# Fitting a two-helix binder to the flagellar protein FlgN

The surface this binder covers on FlgN, a flagellar protein from the Bacteroidota/Chlorobiota group, is mostly helical. Leucines, isoleucines and alanines line it, interspersed with polar and charged side chains. The 63-residue binder lays two helices across it, joined by an acidic loop.

Target sequence: MEKFVDIIEKEYQLLKDLVQLAEEQKSALIRYDVPNVERIATKLNEVARTLKDYENERINFLVNDLKLSRRQAITAKLTELKDILNIPENILQKRVEMRQMIEKLAGLNSLNKLLANRALSSIGEILSTLSNPNNSVCNVRI

Starting binder: MEEEEEEEEEEKKKFYKLLKKLIVFFNIVEIKLKKADDEDDDDDSKIRAYFKAIIAFFSLMSA

Here is the predicted structure of the unmutated complex.
């Protein structure tokens, strides 16, 4: 039980880190800050690897300690487990907060998608001009 | 002078490729979260959908 709570708390902290990274990515995309866009993508990869490890730990706990099938462990809901594991109220509250952070991440994801597409179009147009210097001459054709 | 312009072009090409990858990531996240909303809109389903999107994308990039 303490191990399961610890995993949830670690996932909660990683999700907070993801919100911060998404906000930093927004700022970097607005400013065309290439080094920071790259740095944040690298940090996201690090978070993803750590998160995969925590998710594996969670699944292994449910299979080994609660004797769930692997399929049951993957789809198990916290509300289904709370009576079995005697989950503290503060952990249930953290799960609610995690959902709220997902809603914030959904909004940031939509904004960052828009910003990335605008940046892609701008850079793509510049690269097209550099590859085809005659484009500017062609653009003045009558 | 031409060496600086060529380096700037290569940096822009690198950034272009990075942006394309990020857009794929953002699309995957969007799709996964919408699917979770449609099927089973509880806290755990939405959280797991987001976690799966991140893990799946960056696991592919690592392979």
């Amino acid at each position: 039980m303490e191990k399961f709570v610890d995993i949830i708390e670690k996932e909660y902290q990683l999700l907070k880190d993801l919100v911060q990274l998404a906000e930093e990515q927004k700022s970097a995309l607005i400013r065309y800050d290439v080094p920071n866009v790259e740095r944040i993508a690298t940090k996201l990869n690090e978070v993803a690897r750590t998160l995969k490890d925590y998710e594996n730990e969670r699944i292994n706990f449910l299979v080994n300690d609660l004797k769930l099938s692997r399929r049951q462990a993957i789809t198990a809901k916290l509300t289904e487990l709370k009576d079995i594991l005697n989950i503290p109220e503060n952990i249930l509250q953290k799960r609610v907060e995690m959902r709220q952070m997902i809603e914030k991440l959904a909004g940031l994801n939509s904004l960052n998608k828009l910003l990335a597409n605008r940046a892609l179009s701008s850079i793509g147009e510049i690269l097209s001009t550099l590859s085809n210097p005659n484009n500017s001459v062609c653009n003045v054709r009558i | 002078m031409e060496e600086e312009e060529e380096e700037e072009e290569e940096e822009k090409k690198k950034f272009y490729k990075l942006l394309k990858k990020l857009i794929v990531f953002f699309n995957i996240v969007e799709i996964k979260l919408k699917k979770a909303d449609d099927e089973d809109d509880d806290d755990d389903s939405k959280i797991r959908a987001y976690f799966k999107a991140i893990i799946a994308f960056f696991s592919l990039m690592s392979a």

All structures and binding effects here are computed predictions, not experimental findings. Each variant is built on the current lead and compared with it, beginning with the starting binder.

## The loop and contacts along both helices

The binder's Asp42, in the loop, forms a salt bridge with the target's Lys77. Does D42N make a better binder? No, it is predicted to be about the same. Asparagine keeps no steady target contact, but the binder's Arg48 finds salt bridges with the target's Glu11 and Glu55, which may compensate.

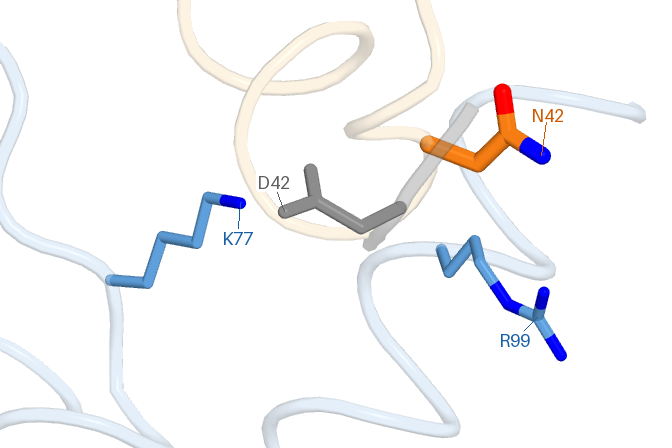
D42N near the target's Lys77 and Arg99, with the old side chain gray, the new one orange and target residues blue. The close-ups each come from a single predicted structure, whose polar contacts are dashed; the description keeps to bonds found in a majority of the models.

On the binder's first helix, Tyr16 lies against the target's Leu120, Ile123, Gly124 and Leu127. Does Y16I improve on the current lead? No, modelled binding is on a par. Isoleucine retains only Leu120 and Ile123, suggesting that a smaller hydrophobic group suffices.

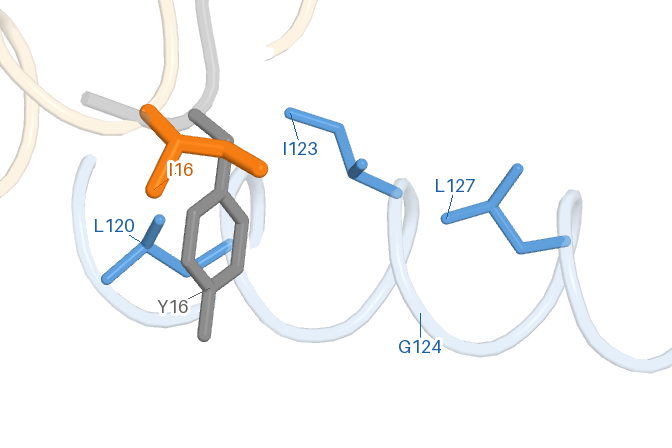
Y16I with the target's Leu120, Ile123, Gly124 and Leu127.

Lys46, on the binder's second helix, touches the target's Ile102 and like-charged Arg99, and forms a salt bridge with Glu103. What does K46I do to binding strength? The prediction is essentially unaffected. Isoleucine keeps only Arg99, so relief from repulsion may be offset by the lost salt bridge.

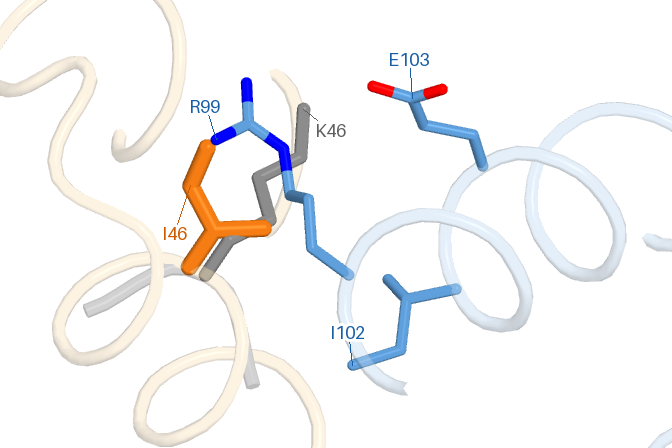
K46I with the target's Arg99, Ile102 and Glu103.

The binder's Ile55 rests on the target's Leu51 and Lys52. Is I55S deleterious? No, it is predicted to be neutral. Serine only grazes Lys52, so the original packing apparently contributes little.

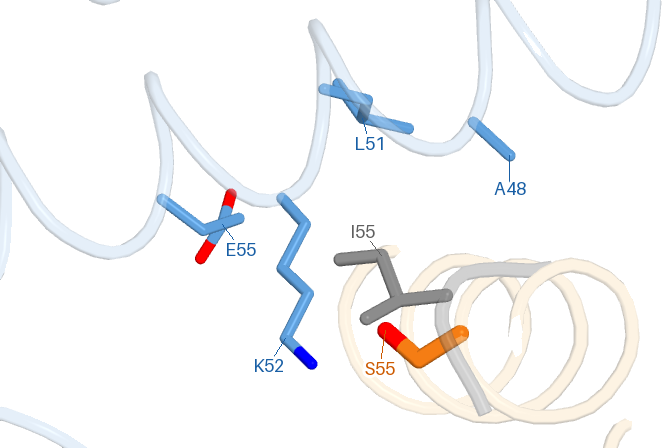
I55S with the target's Ala48, Leu51, Lys52 and Glu55.

## Along the second helix

The binder's Ile54 meets the target's Leu18 and Ala48. With I54M, is binding increased, decreased or unchanged? Increased, the prediction says, and this variant becomes the current lead. Methionine keeps both contacts and adds the target's Leu51. Its longer, flexible side chain probably fills this hydrophobic patch more fully.

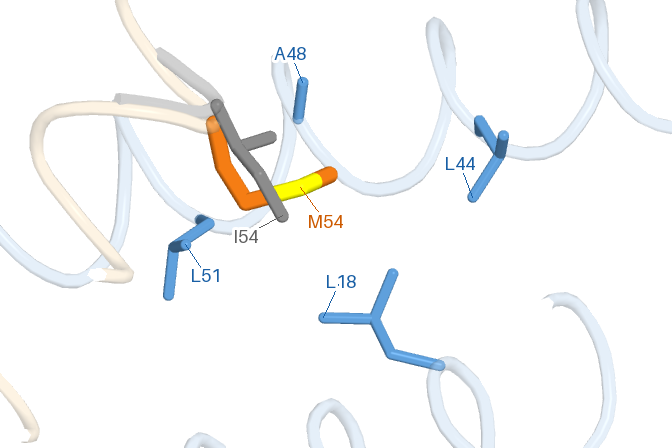
I54M with the target's Leu18, Leu44, Ala48 and Leu51.

In this lead, the binder's Phe57 lies against the target's Leu44 and Asn45. Does F57I make a better binder? No, a worse one by prediction. Isoleucine loses Leu44 and only brushes Asn45, likely because it lacks the ring's reach.

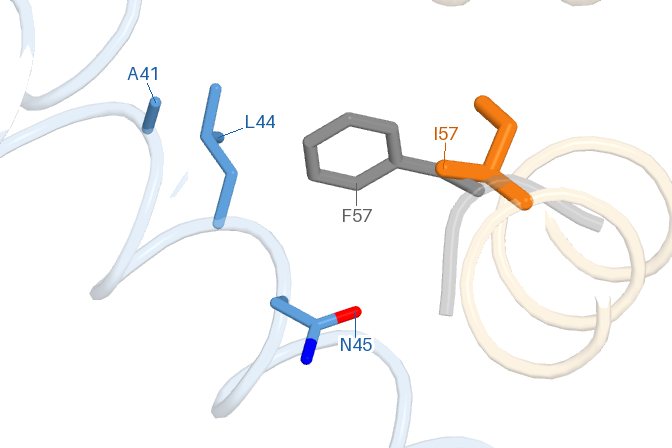
F57I with the target's Ala41, Leu44 and Asn45.

With Met54 in place, the binder's Lys46 still presses against the target's Arg99, but no longer engages Ile102 or Glu103. Compared with this lead, does K46I improve binding? Yes, predicted binding improves, and the current lead now carries both mutations. Isoleucine keeps the Arg99 contact, while the binder's Ile47 shifts from Arg99 to Ile102. Plausibly, removing the repulsion now pays because there is no salt bridge to sacrifice. A mutation's effect can depend on its background.

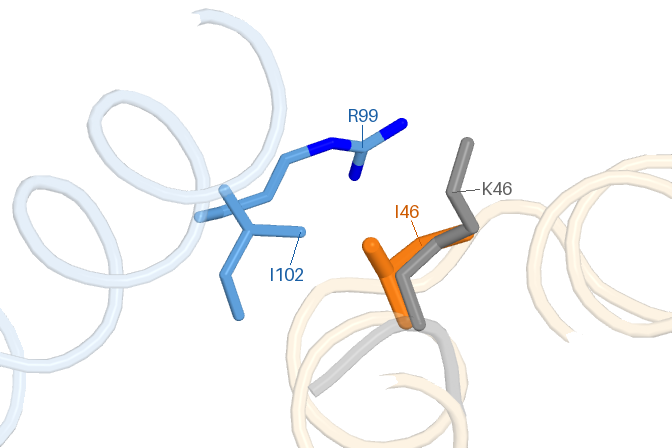
K46I with the target's Arg99 and Ile102.

The binder's Phe58 covers the target's Ala48, Arg49 and Lys52. What is the impact of F58I? Computed binding strength stays about level. Isoleucine reaches all three, so a ring seems unnecessary here.

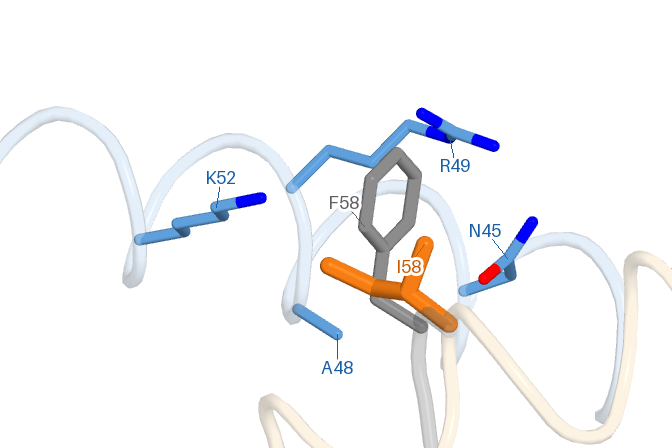
F58I with the target's Asn45, Ala48, Arg49 and Lys52.

## The first helix and the patch around Ile102

The binder's Leu22 makes only glancing contact with the target's Gln25, Val37 and Ala41. Is L22M deleterious? Yes, according to the prediction. Methionine settles against Gln25, Leu29 and Val37, but the binder's Phe57 loses the target's Leu44 and Asn45, and its Phe26 loses Ala116. The gain in one place may disturb the fit nearby.

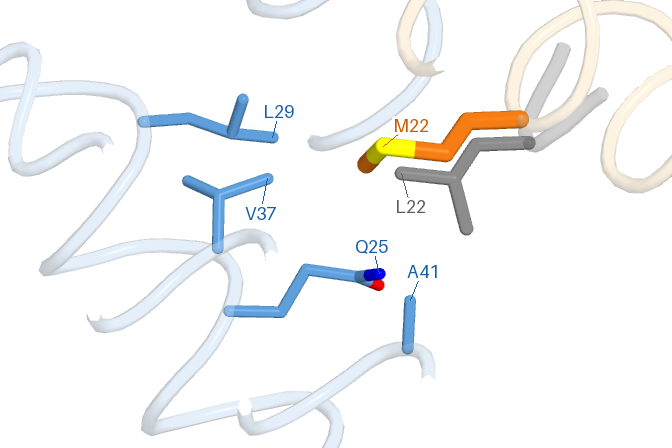
L22M with the target's Gln25, Leu29, Val37 and Ala41.

The binder's Lys12 leans on the target's Ile126 and Leu127. Does K12A raise binding, lower it or leave it unchanged? It is predicted to be roughly unchanged. Alanine touches Ile123 and Leu127, and neither length nor charge appears essential.

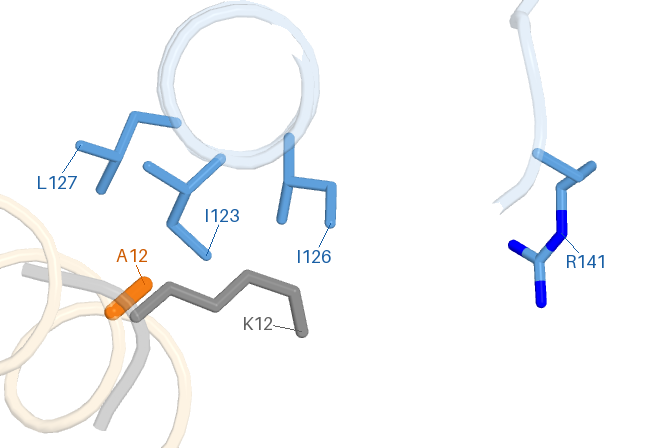
K12A with the target's Ile123, Ile126, Leu127 and Arg141.

The binder's Leu33 sits against the target's Ile102 and Ala106. Does L33S make a better binder? No, the predicted result is far worse. Serine holds no steady target contact, and the binder's Phe51 also loses the target's Met98. A small polar group probably leaves this nonpolar patch poorly covered.

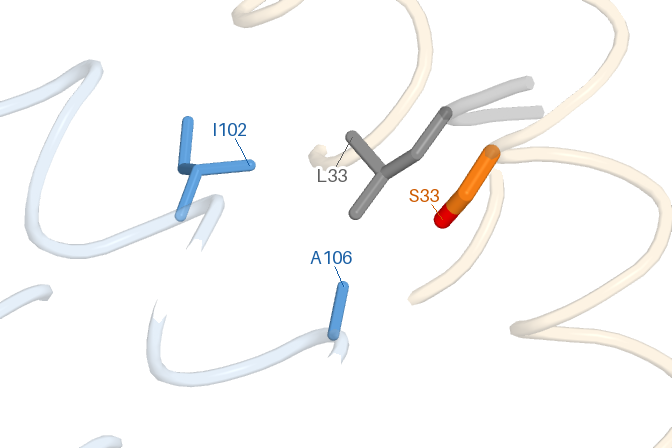
L33S with the target's Ile102 and Ala106.

One turn away, the binder's Val29 touches the target's Asn109. Does V29L bind better than the current lead? No, modelled binding declines sharply. Leucine still touches Asn109, and the contacts do not readily explain so large a drop. Crowding by the larger side chain is one possibility.

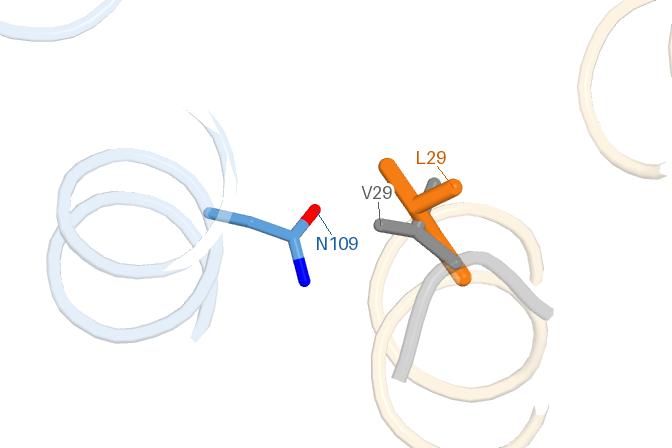
V29L with the target's Asn109.

From the binder's second helix, Tyr50 spans the target's Leu15, Ile102 and Leu105. How does Y50N affect binding strength? It decreases greatly in the prediction. Asparagine keeps only Ile102, and the binder's Leu33 loses its own contact with that residue. The broad ring likely holds together a hydrophobic cluster that a short amide cannot.

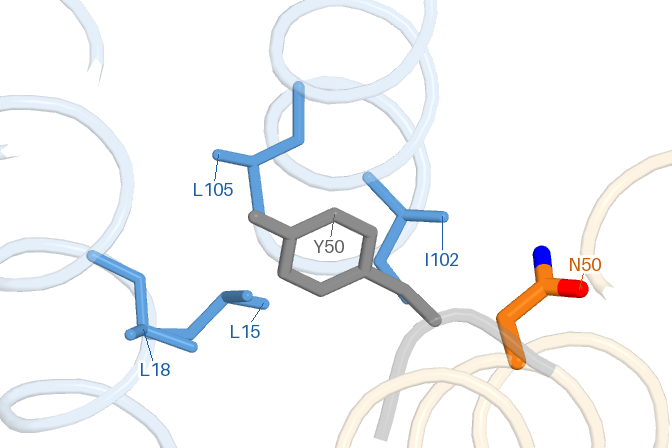
Y50N with the target's Leu15, Leu18, Ile102 and Leu105.

## Charged positions in the loop and first helix

The binder's Asp41, in the loop, forms a salt bridge with the target's Arg99. Is D41K deleterious? No, it is computed to be neutral. The salt bridge gives way to a backbone hydrogen bond with Arg99. A flexible lysine in a loop can perhaps steer its charge away.

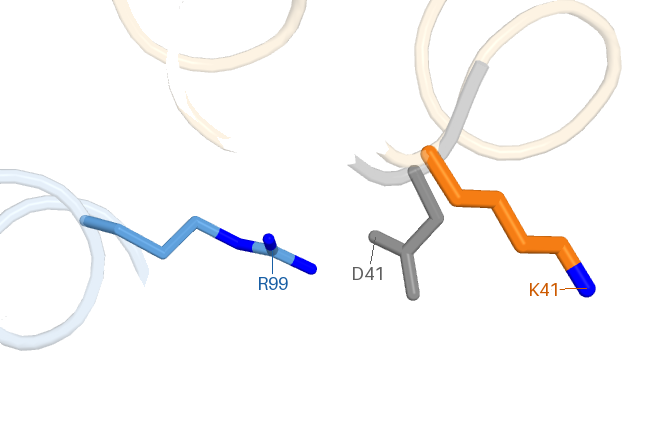
D41K with the target's Arg99.

The binder's Glu11, on the first helix, has no lasting target contact. With E11D, does binding rise, fall or hold? It holds, by prediction. Aspartate keeps the charge and likewise stays off the target, so there is probably little to change.

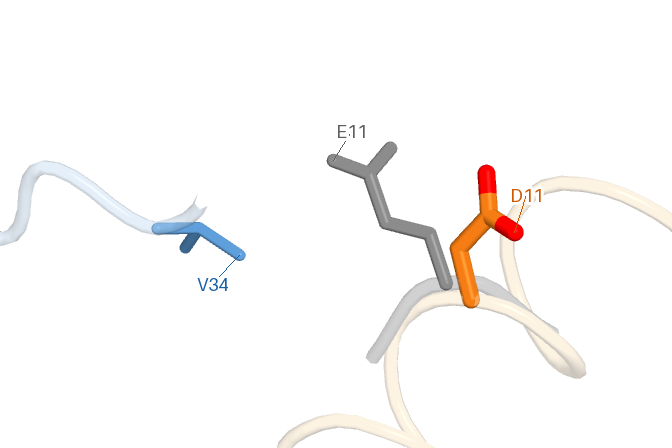
E11D with the target's Val34.

Next door, the binder's Lys12 still rests on the target's Ile126 and Leu127. Does K12F make a better binder? No, it is predicted to be much the same. Phenylalanine keeps both and adds Ile123. Since alanine also performs similarly, this position seems to have little influence.

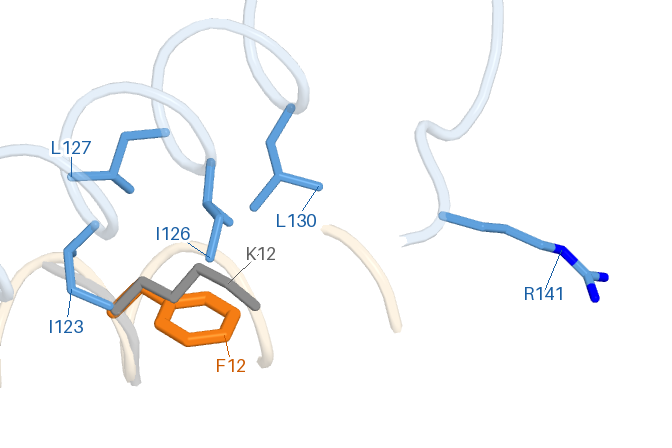
K12F with the target's Ile123, Ile126, Leu127, Leu130 and Arg141.

## The whole interface

The best design carries K46I+I54M. It is predicted to bind better than the starting binder, and its interface is modelled with confidence.

Final binder: MEEEEEEEEEEKKKFYKLLKKLIVFFNIVEIKLKKADDEDDDDDSIIRAYFKAMIAFFSLMSA

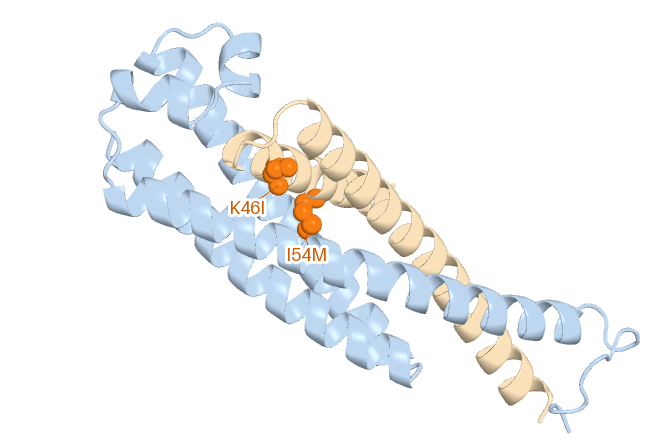
The final complex, with the target pale blue, the binder pale orange and the side chains that differ from the start as orange spheres.

What does FlgN want from a binder? The predictions favor well-fitted hydrophobic side chains. The binder's Leu33 and Tyr50 should cover the patch around the target's Ile102, and small polar replacements at either position are very costly. Methionine at binder position 54 suits the target's Leu18, Ala48 and Leu51, while Phe57 supplies the reach to Leu44 and Asn45. With Met54 present, isoleucine is favored over lysine at position 46, beside the target's Arg99.

The predictions also warn against assuming that a longer side chain helps: valine is strongly preferred to leucine at binder position 29, and leucine to methionine at 22. Binder positions 11, 12, 16, 41, 42, 55 and 58 tolerate the individual mutations tried, making them the likeliest places to allow variation.